Substitutions in a helical minibinder against a bacterial dienelactone hydrolase domain-containing protein

Target sequence: MAETIPHIVAPNDPALVSEMIEFPGGAGSVKAYLSRPKDGKNLGTVIVIHENRGLVDHIKDVARRFAKDGFAALAVDLMSRIGGSDQFKTPEEAIEAIKKITGNIVVEDLTSAVAYLKKQSFVNGRVGVVGYCWGGGNSLNFATKCKDLNAAVVYYGRNPDPLDQVQNIPCPLMGNYGADDPNIMPGVEPLKAALQKFGKNFDIKVYPGAKHAFNNNTNADRYHPEAAKDAWARTVSFFKKNLAG

Starting design: QIEELEREIEELERQIKIVREMKRILKEMMENGGEEEREKLREMYLVAREIFNNLFNELDAAEEKLAEAKSRNK

A model of the two together, with the target as the first chain:
Amino acid sequence: MAETIPHIVAPNDPALVSEMIEFPGGAGSVKAYLSRPKDGKNLGTVIVIHENRGLVDHIKDVARRFAKDGFAALAVDLMSRIGGSDQFKTPEEAIEAIKKITGNIVVEDLTSAVAYLKKQSFVNGRVGVVGYCWGGGNSLNFATKCKDLNAAVVYYGRNPDPLDQVQNIPCPLMGNYGADDPNIMPGVEPLKAALQKFGKNFDIKVYPGAKHAFNNNTNADRYHPEAAKDAWARTVSFFKKNLAG
Amino acid sequence: QIEELEREIEELERQIKIVREMKRILKEMMENGGEEEREKLREMYLVAREIFNNLFNELDAAEEKLAEAKSRNK
Repeated sequence: MAETIPHIVAPNDPALVSEMIEFPGGAGSVKAYLSRPKDGKNLGTVIVIHENRGLVDHIKDVARRFAKDGFAALAVDLMSRIGGSDQFKTPEEAIEAIKKITGNIVVEDLTSAVAYLKKQSFVNGRVGVVGYCWGGGNSLNFATKCKDLNAAVVYYGRNPDPLDQVQNIPCPLMGNYGADDPNIMPGVEPLKAALQKFGKNFDIKVYPGAKHAFNNNTNADRYHPEAAKDAWARTVSFFKKNLAG
Repeated sequence: QIEELEREIEELERQIKIVREMKRILKEMMENGGEEEREKLREMYLVAREIFNNLFNELDAAEEKLAEAKSRNK
């Protein structure tokens, strides 16, 4: 039953307030899915960066999972500048369209997301970021460009280029990688070396037997339940430590 | 479609390995070269970086299309 249900946390979970919202971004309104404990106060916040399909139900479920663990989670629709994720009728359309969303666009709209979150009455002002696949690379890149982050988490994302940009990361970094991910793994040891070179606080784990996208429970070929469960527990603990007010 | 996507992914992975090595070599040459050589090599590096990013974007797209195609075959 739970494995055949598309959501780990139901959209109408009575403990949560979950809703689509909009905020001003670099070139117009940015859409996002906000999920938070009902009546929660002084909450650490987590920006969730979607995969290359845009802001789909799986990513909204991830936001609700963080909300169940006591965070205000904001899953930003980084396709907002091209009409938003919901305008694409097939996964193939979204996958092709996201190629138009460049790294500078992502940094601009995520910077606006940080500003939005800091103005909300229910937050404590501390902001973390997490991303998956395409969003994992953008989480790491954003951490090199935003001084206001308190924690950054990468799931199987590409490194920034130039790699020495990691010198600019202002906060602890956690990385979650699959050992059976041949296109991402060549970057992991260079990333560790650069982080060590610049004295950064990081914790990187490589999961034996896990492939790219091992956290996505809607992808039967890639989902690795044990790795996903462990990475989630590590991520939540990391955010609780670093986002406490 | 599945077989075609798998072939596309293999070719993209081959090209990514080549361009990754090209970027590494260009970066090493920039660190060891003189001022005039460094600027020219920097321009070449930026082109290689753009090619690399495009290849990865295509790989990500192909892998998601493959996952979608396999899910339809239940």

The 74-residue starting design sat on the target mainly through its second helix, running from the target's Asp161 and Arg158 past Asn183 to Arg53 and Ile95. Its first helix added contacts to the target's Asp161, Asn183 and Pro186. All structures and outcomes here were computed, and none was measured at the bench. Substitutions are in the binder, and each variant was compared with the running best.

A61H + A67G changed two alanines. Ala61 had grazed the target's Asn52, Ile95 and Lys99, and Ala67 its Arg53 and Asn219. With this pair, the binder ended up with far worse predicted binding. His61 reached the target's Pro91 and Ile95 and hydrogen-bonded to Glu92, while Gly67 made only faint contact. The pose shifted, however, and the binder's Asp60 and Glu64 lost hold of the target's Asn52, which may have outweighed the gains.

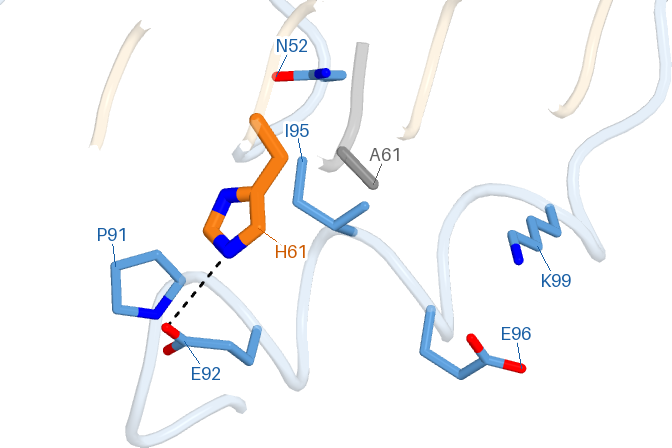
A61H near the target's Pro91, Glu92 and Ile95, with the old side chain gray, the new one orange and target residues blue. These views use one predicted model apiece and draw its polar contacts as dashes; only those that persist from model to model count as bonds in the text.

R20I + F56A replaced Arg20, which had hydrogen-bonded to the target's Asn183 backbone and touched Pro186, and Phe56, which had rested against its Arg158 and Asn183. The computed verdict: probably a much worse binder. The variant could not be placed reliably. Losing a hydrogen bond and an aromatic ring around Asn183 plausibly hurt, though their shares were unknown.

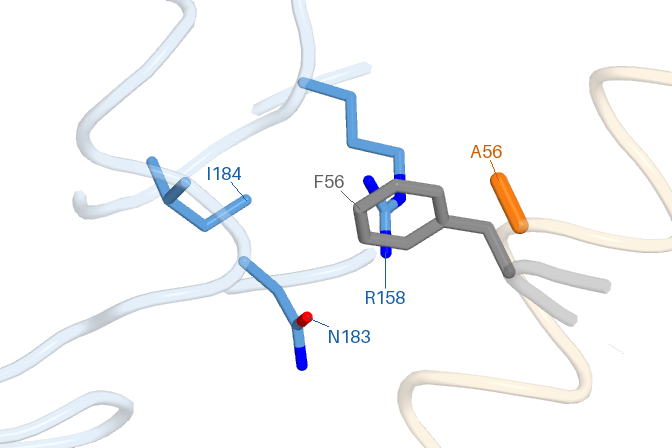
F56A beside the target's Arg158, Asn183 and Ile184.

N53H + E64M + K65V altered three polar residues. Asn53 had hydrogen-bonded to the target's Arg158, Glu64 had formed a salt bridge with its Arg53, and Lys65 another with its Glu96. The trio seemed to diminish predicted affinity sharply. No dependable structure emerged to show why, and the starting design remained the running best.

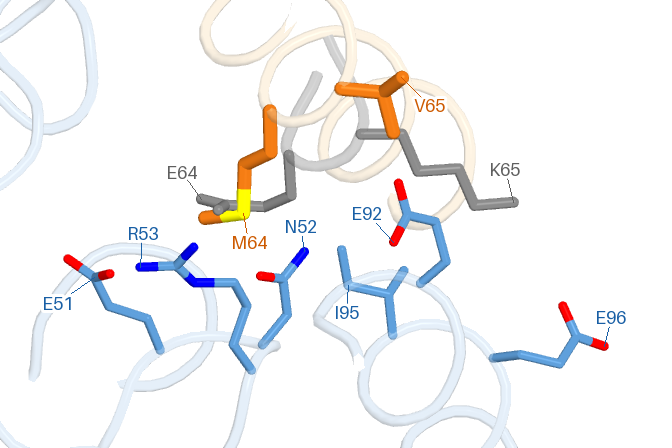
E64M and K65V near the target's Asn52, Arg53, Ile95 and Glu96.

In N57I + E64N + A67G, the old Asn57 had only brushed the target's Lys99 and Arg158. Glu64 had paired with the target's Arg53 but lay near its like-charged Glu51, and Ala67 had made little contact. As for this variant, it ended up binding better in the prediction and became the running best. In a shifted pose, Ile57 nestled against the target's Ile95, Ile98, Lys99 and Trp134. Asn64 hydrogen-bonded to the target's Asn52 and still touched Arg53, while Gly67 stayed peripheral. Covering a hydrophobic patch and removing a charge repulsion could both have helped, but neither was isolated.

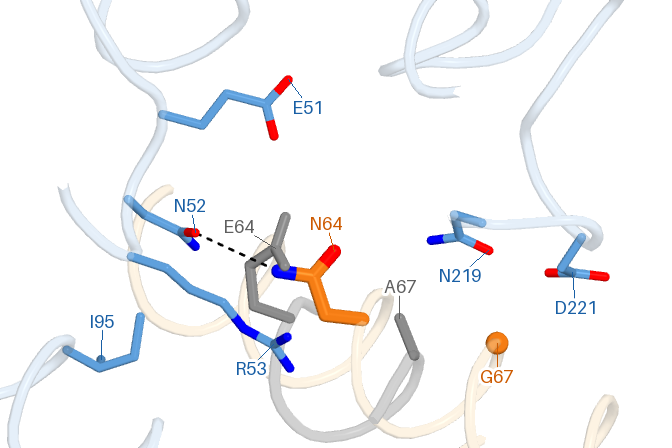
E64N and A67G near the target's Glu51, Asn52, Arg53 and Asn219.

E13D + E58D shortened two acids. Glu13 had hydrogen-bonded to the target's Asn183, and Glu58 had formed a salt bridge with its Lys99. The computed verdict: probably a neutral change, and it was not kept. Both aspartates preserved those interactions with less surrounding contact, suggesting that the carboxylate mattered more than its reach.

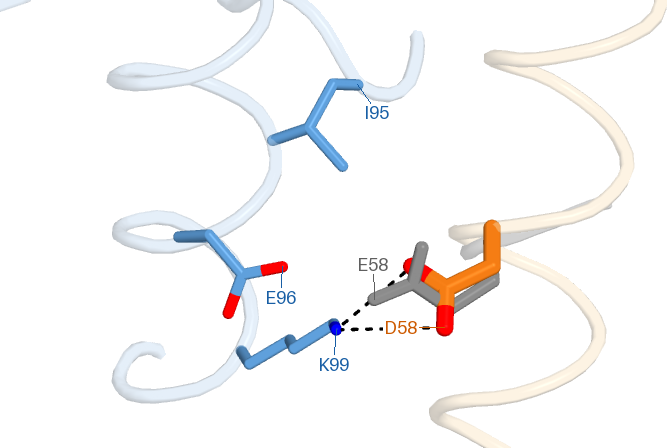
E58D beside the target's Ile95, Glu96 and Lys99.

F56E + I57L changed Phe56, which had lain against the target's Arg158, Asn183 and Ile184, and Ile57, on the patch around its Trp134. The pair seemed to cut predicted affinity heavily. Glu56 formed a salt bridge with the target's Arg158 and a hydrogen bond with Asn183, but left Ile184, while Leu57 lost Ile95. The binder's first helix also loosened its hold. The new polar bonds apparently could not replace the lost packing.

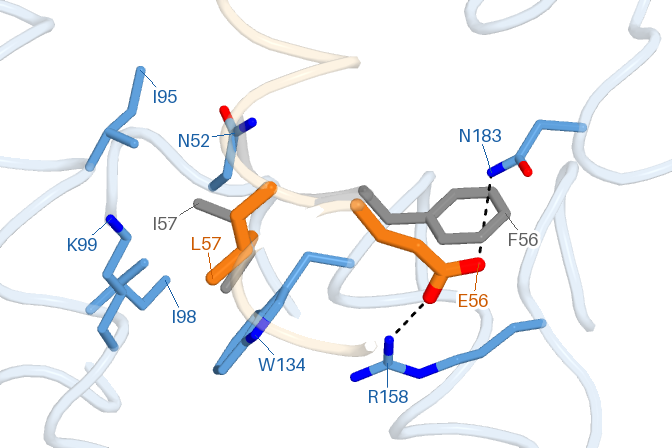
I57L and F56E among the target's Ile98, Trp134, Arg158 and Asn183.

R49Y + I57E replaced Arg49, which had hydrogen-bonded to the target's Asp161 backbone, and the hydrophobic Ile57. Here the binder ended up with far worse modelled binding and an uncertain position. A carboxylate would probably be costly to bury against the target's Ile95, Ile98 and Trp134, though losing the arginine could also have contributed.

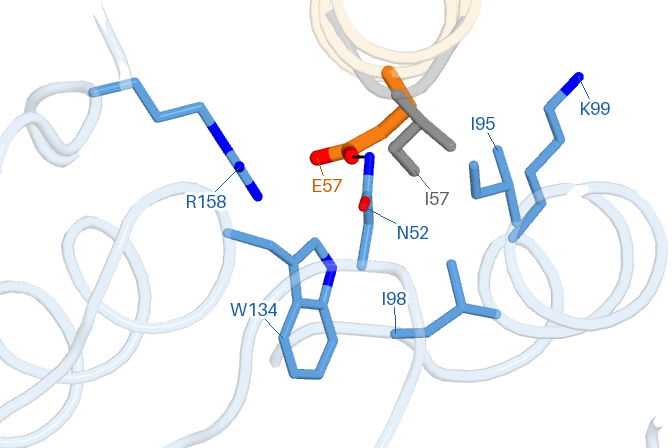
I57E beside the target's Ile95, Ile98, Lys99 and Trp134.

E13D + R20A + I57Q changed both first-helix partners of the target's Asn183, along with the isoleucine facing its Trp134. The computed verdict: probably a much worse binder. No trustworthy complex was found. Since E13D had been tolerated earlier, suspicion fell on the lost Arg20 and the polar Gln57.

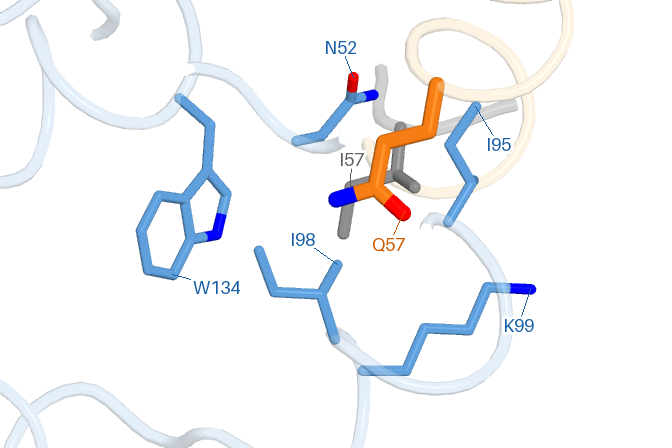
I57Q beside the target's Ile95, Ile98 and Trp134.

N53G + D60H replaced Asn53, which had hydrogen-bonded to the target's Arg158, and Asp60, which had touched its Cys133 and hydrogen-bonded to His212. The pair seemed to enhance predicted affinity, and joined the earlier three substitutions in the running best. Gly53 nearly lost contact with the target. His60 kept the interactions of Asp60 and also lay against the target's His212. A ring able to both pack and hydrogen-bond plausibly suited this site, although it was never tested alone.

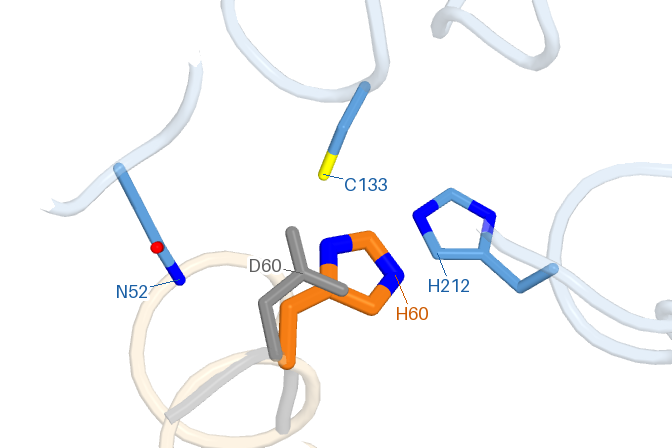
D60H beside the target's Asn52, Cys133 and His212.

F56H + A61H put histidines in place of Phe56, spanning the target's Arg158, Asn183 and Ile184, and Ala61, now resting on its Ile95. As for these, the binder ended up binding worse in the prediction. His56 retained only the target's Arg158, perhaps because a smaller, more polar ring covered the site less well. His61 again hydrogen-bonded to the target's Glu92, while the binder's Lys65 lost its salt bridge there.

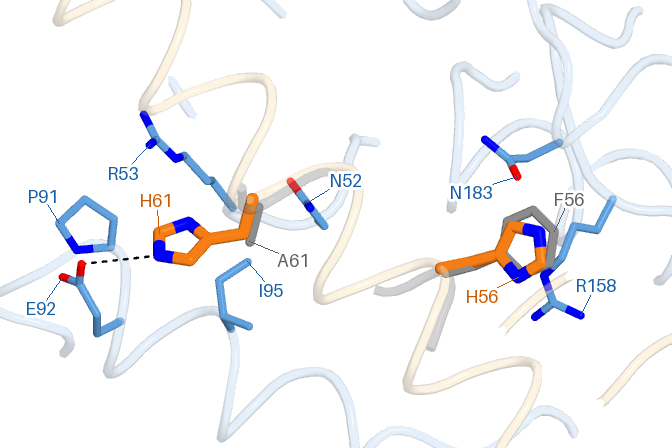
A61H and F56H near the target's Glu92, Ile95, Arg158 and Asn183.

F56H + K74Q combined the same replacement of Phe56 with a change to the terminal Lys74, which had no steady target contact. The computed verdict: probably a far worse binder. Its placement was unreliable. Position 56 seemed the likelier cause, though the contacts did not explain why this drop exceeded the previous one.

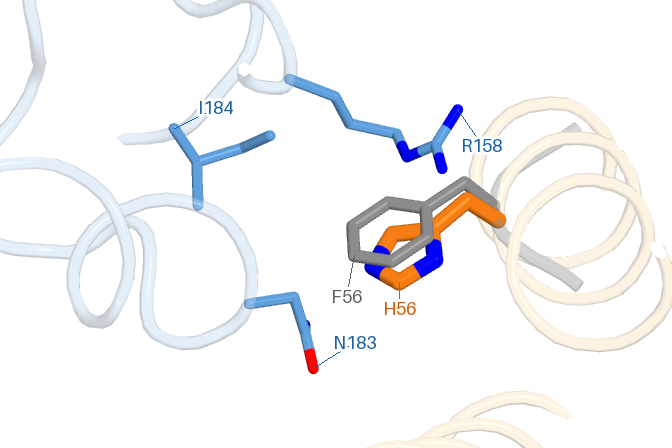
F56H laid onto the earlier design's pose, beside the target's Arg158, Asn183 and Ile184.

F56H + L59V changed two residues that had both leaned on the target's Asn183. The pair seemed to diminish predicted affinity greatly, leaving no credible binding arrangement. Shrinking both side chains may have left that loop poorly covered.

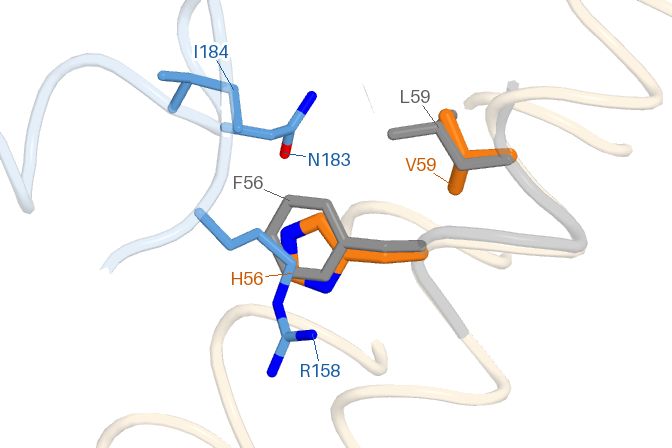
F56H and L59V laid onto the earlier design's pose, near the target's Arg158, Asn183 and Ile184.

A61H + K74Q changed the alanine against the target's Ile95 and the free terminal lysine. The binder ended up with predicted binding about as good as before, and the running best stood. His61 gained the target's Pro91 and Glu92 as the binder's Lys65 lost Glu92, apparently an even trade, and Gln74 stayed clear of the target. This tolerance pointed to F56H as the main liability when it had accompanied either substitution.

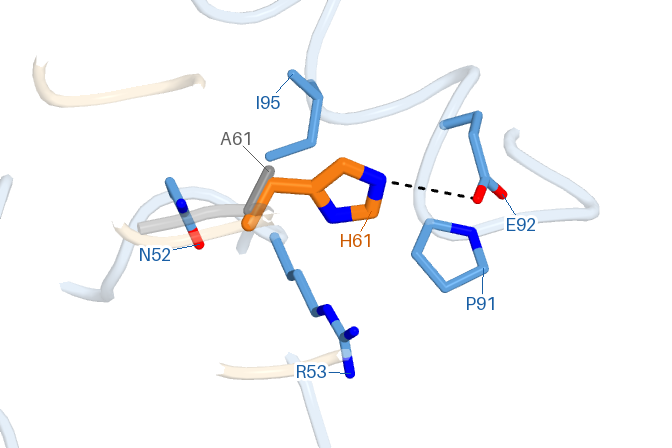
A61H beside the target's Pro91, Glu92 and Ile95.

Y45M + E68R replaced Tyr45, which had hydrogen-bonded to the target's Asp161, and Glu68, the salt-bridge partner of its Arg53. The computed verdict: probably a much worse binder. The complex was too uncertain to read. Methionine lacks the tyrosine hydroxyl, and Arg68 would face another positive charge, so either could have been responsible.

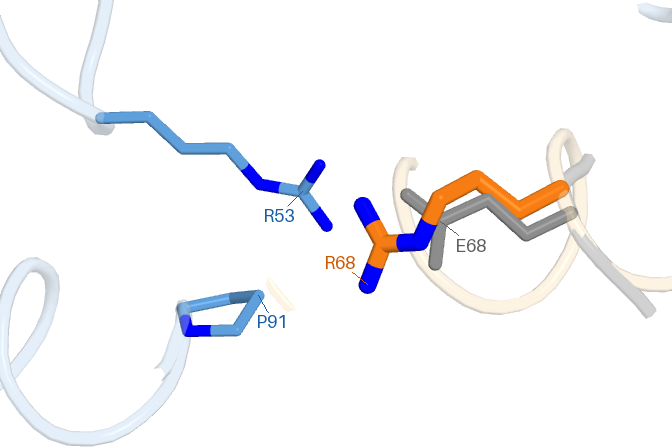
E68R laid onto the earlier design's pose, near the target's Arg53 and Pro91.

K23P + Y45N + F56P changed Lys23 and Tyr45, both partners of the target's Asp161, and Phe56, beside its Asn183. The trio seemed to reduce predicted affinity severely, and no convincing pose was found. Besides removing contacts, it put a proline in each helix, probably disrupting their backbone hydrogen bonds.

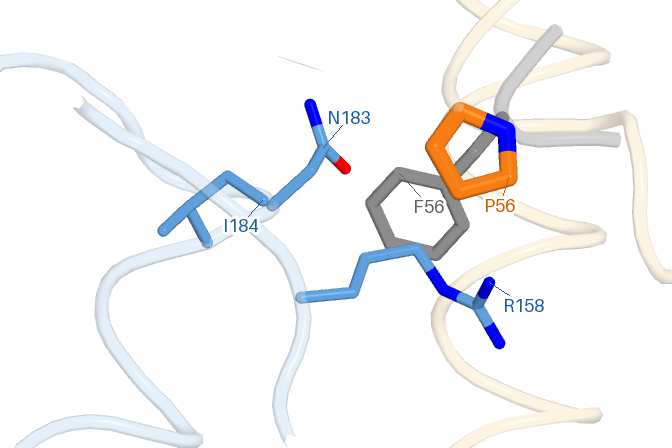
F56P laid onto the earlier design's pose, beside the target's Arg158, Asn183 and Ile184.

The overall best carried N53G + N57I + D60H + E64N + A67G. It was predicted to bind better than the start, with a confidently modelled interface.

Final design: QIEELEREIEELERQIKIVREMKRILKEMMENGGEEEREKLREMYLVAREIFGNLFIELHAAENKLGEAKSRNK

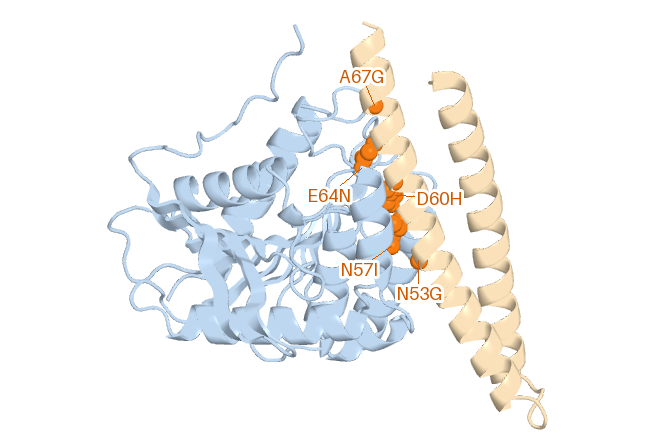
The whole final complex, with the target pale blue, the binder pale orange and side chains that differ from the start as orange spheres.

The predictions favored a nonpolar core on the binder's second helix: Phe56 against the target's Arg158, Asn183 and Ile184, and Ile57 against its Ile95, Ile98 and Trp134. Nearby, the preferred design had His60 at the target's Cys133 and His212, and a neutral Asn64 near its Glu51 and Arg53. These gains came in combinations, so individual credit, including any for the glycines, remained uncertain.

Around the core, the predictions favored keeping polar partners: the binder's Lys23, Tyr45 and Arg49 for the target's Asp161, Arg20 and an acid at 13 for its Asn183, and acids at 58 and 68 for its Lys99 and Arg53. Positions 61 and 74 appeared more forgiving. The changes to avoid, judging mostly from combined substitutions, were smaller or polar residues at 56, polar or charged residues at 57, a positive charge facing the target's Arg53, and prolines within the helices.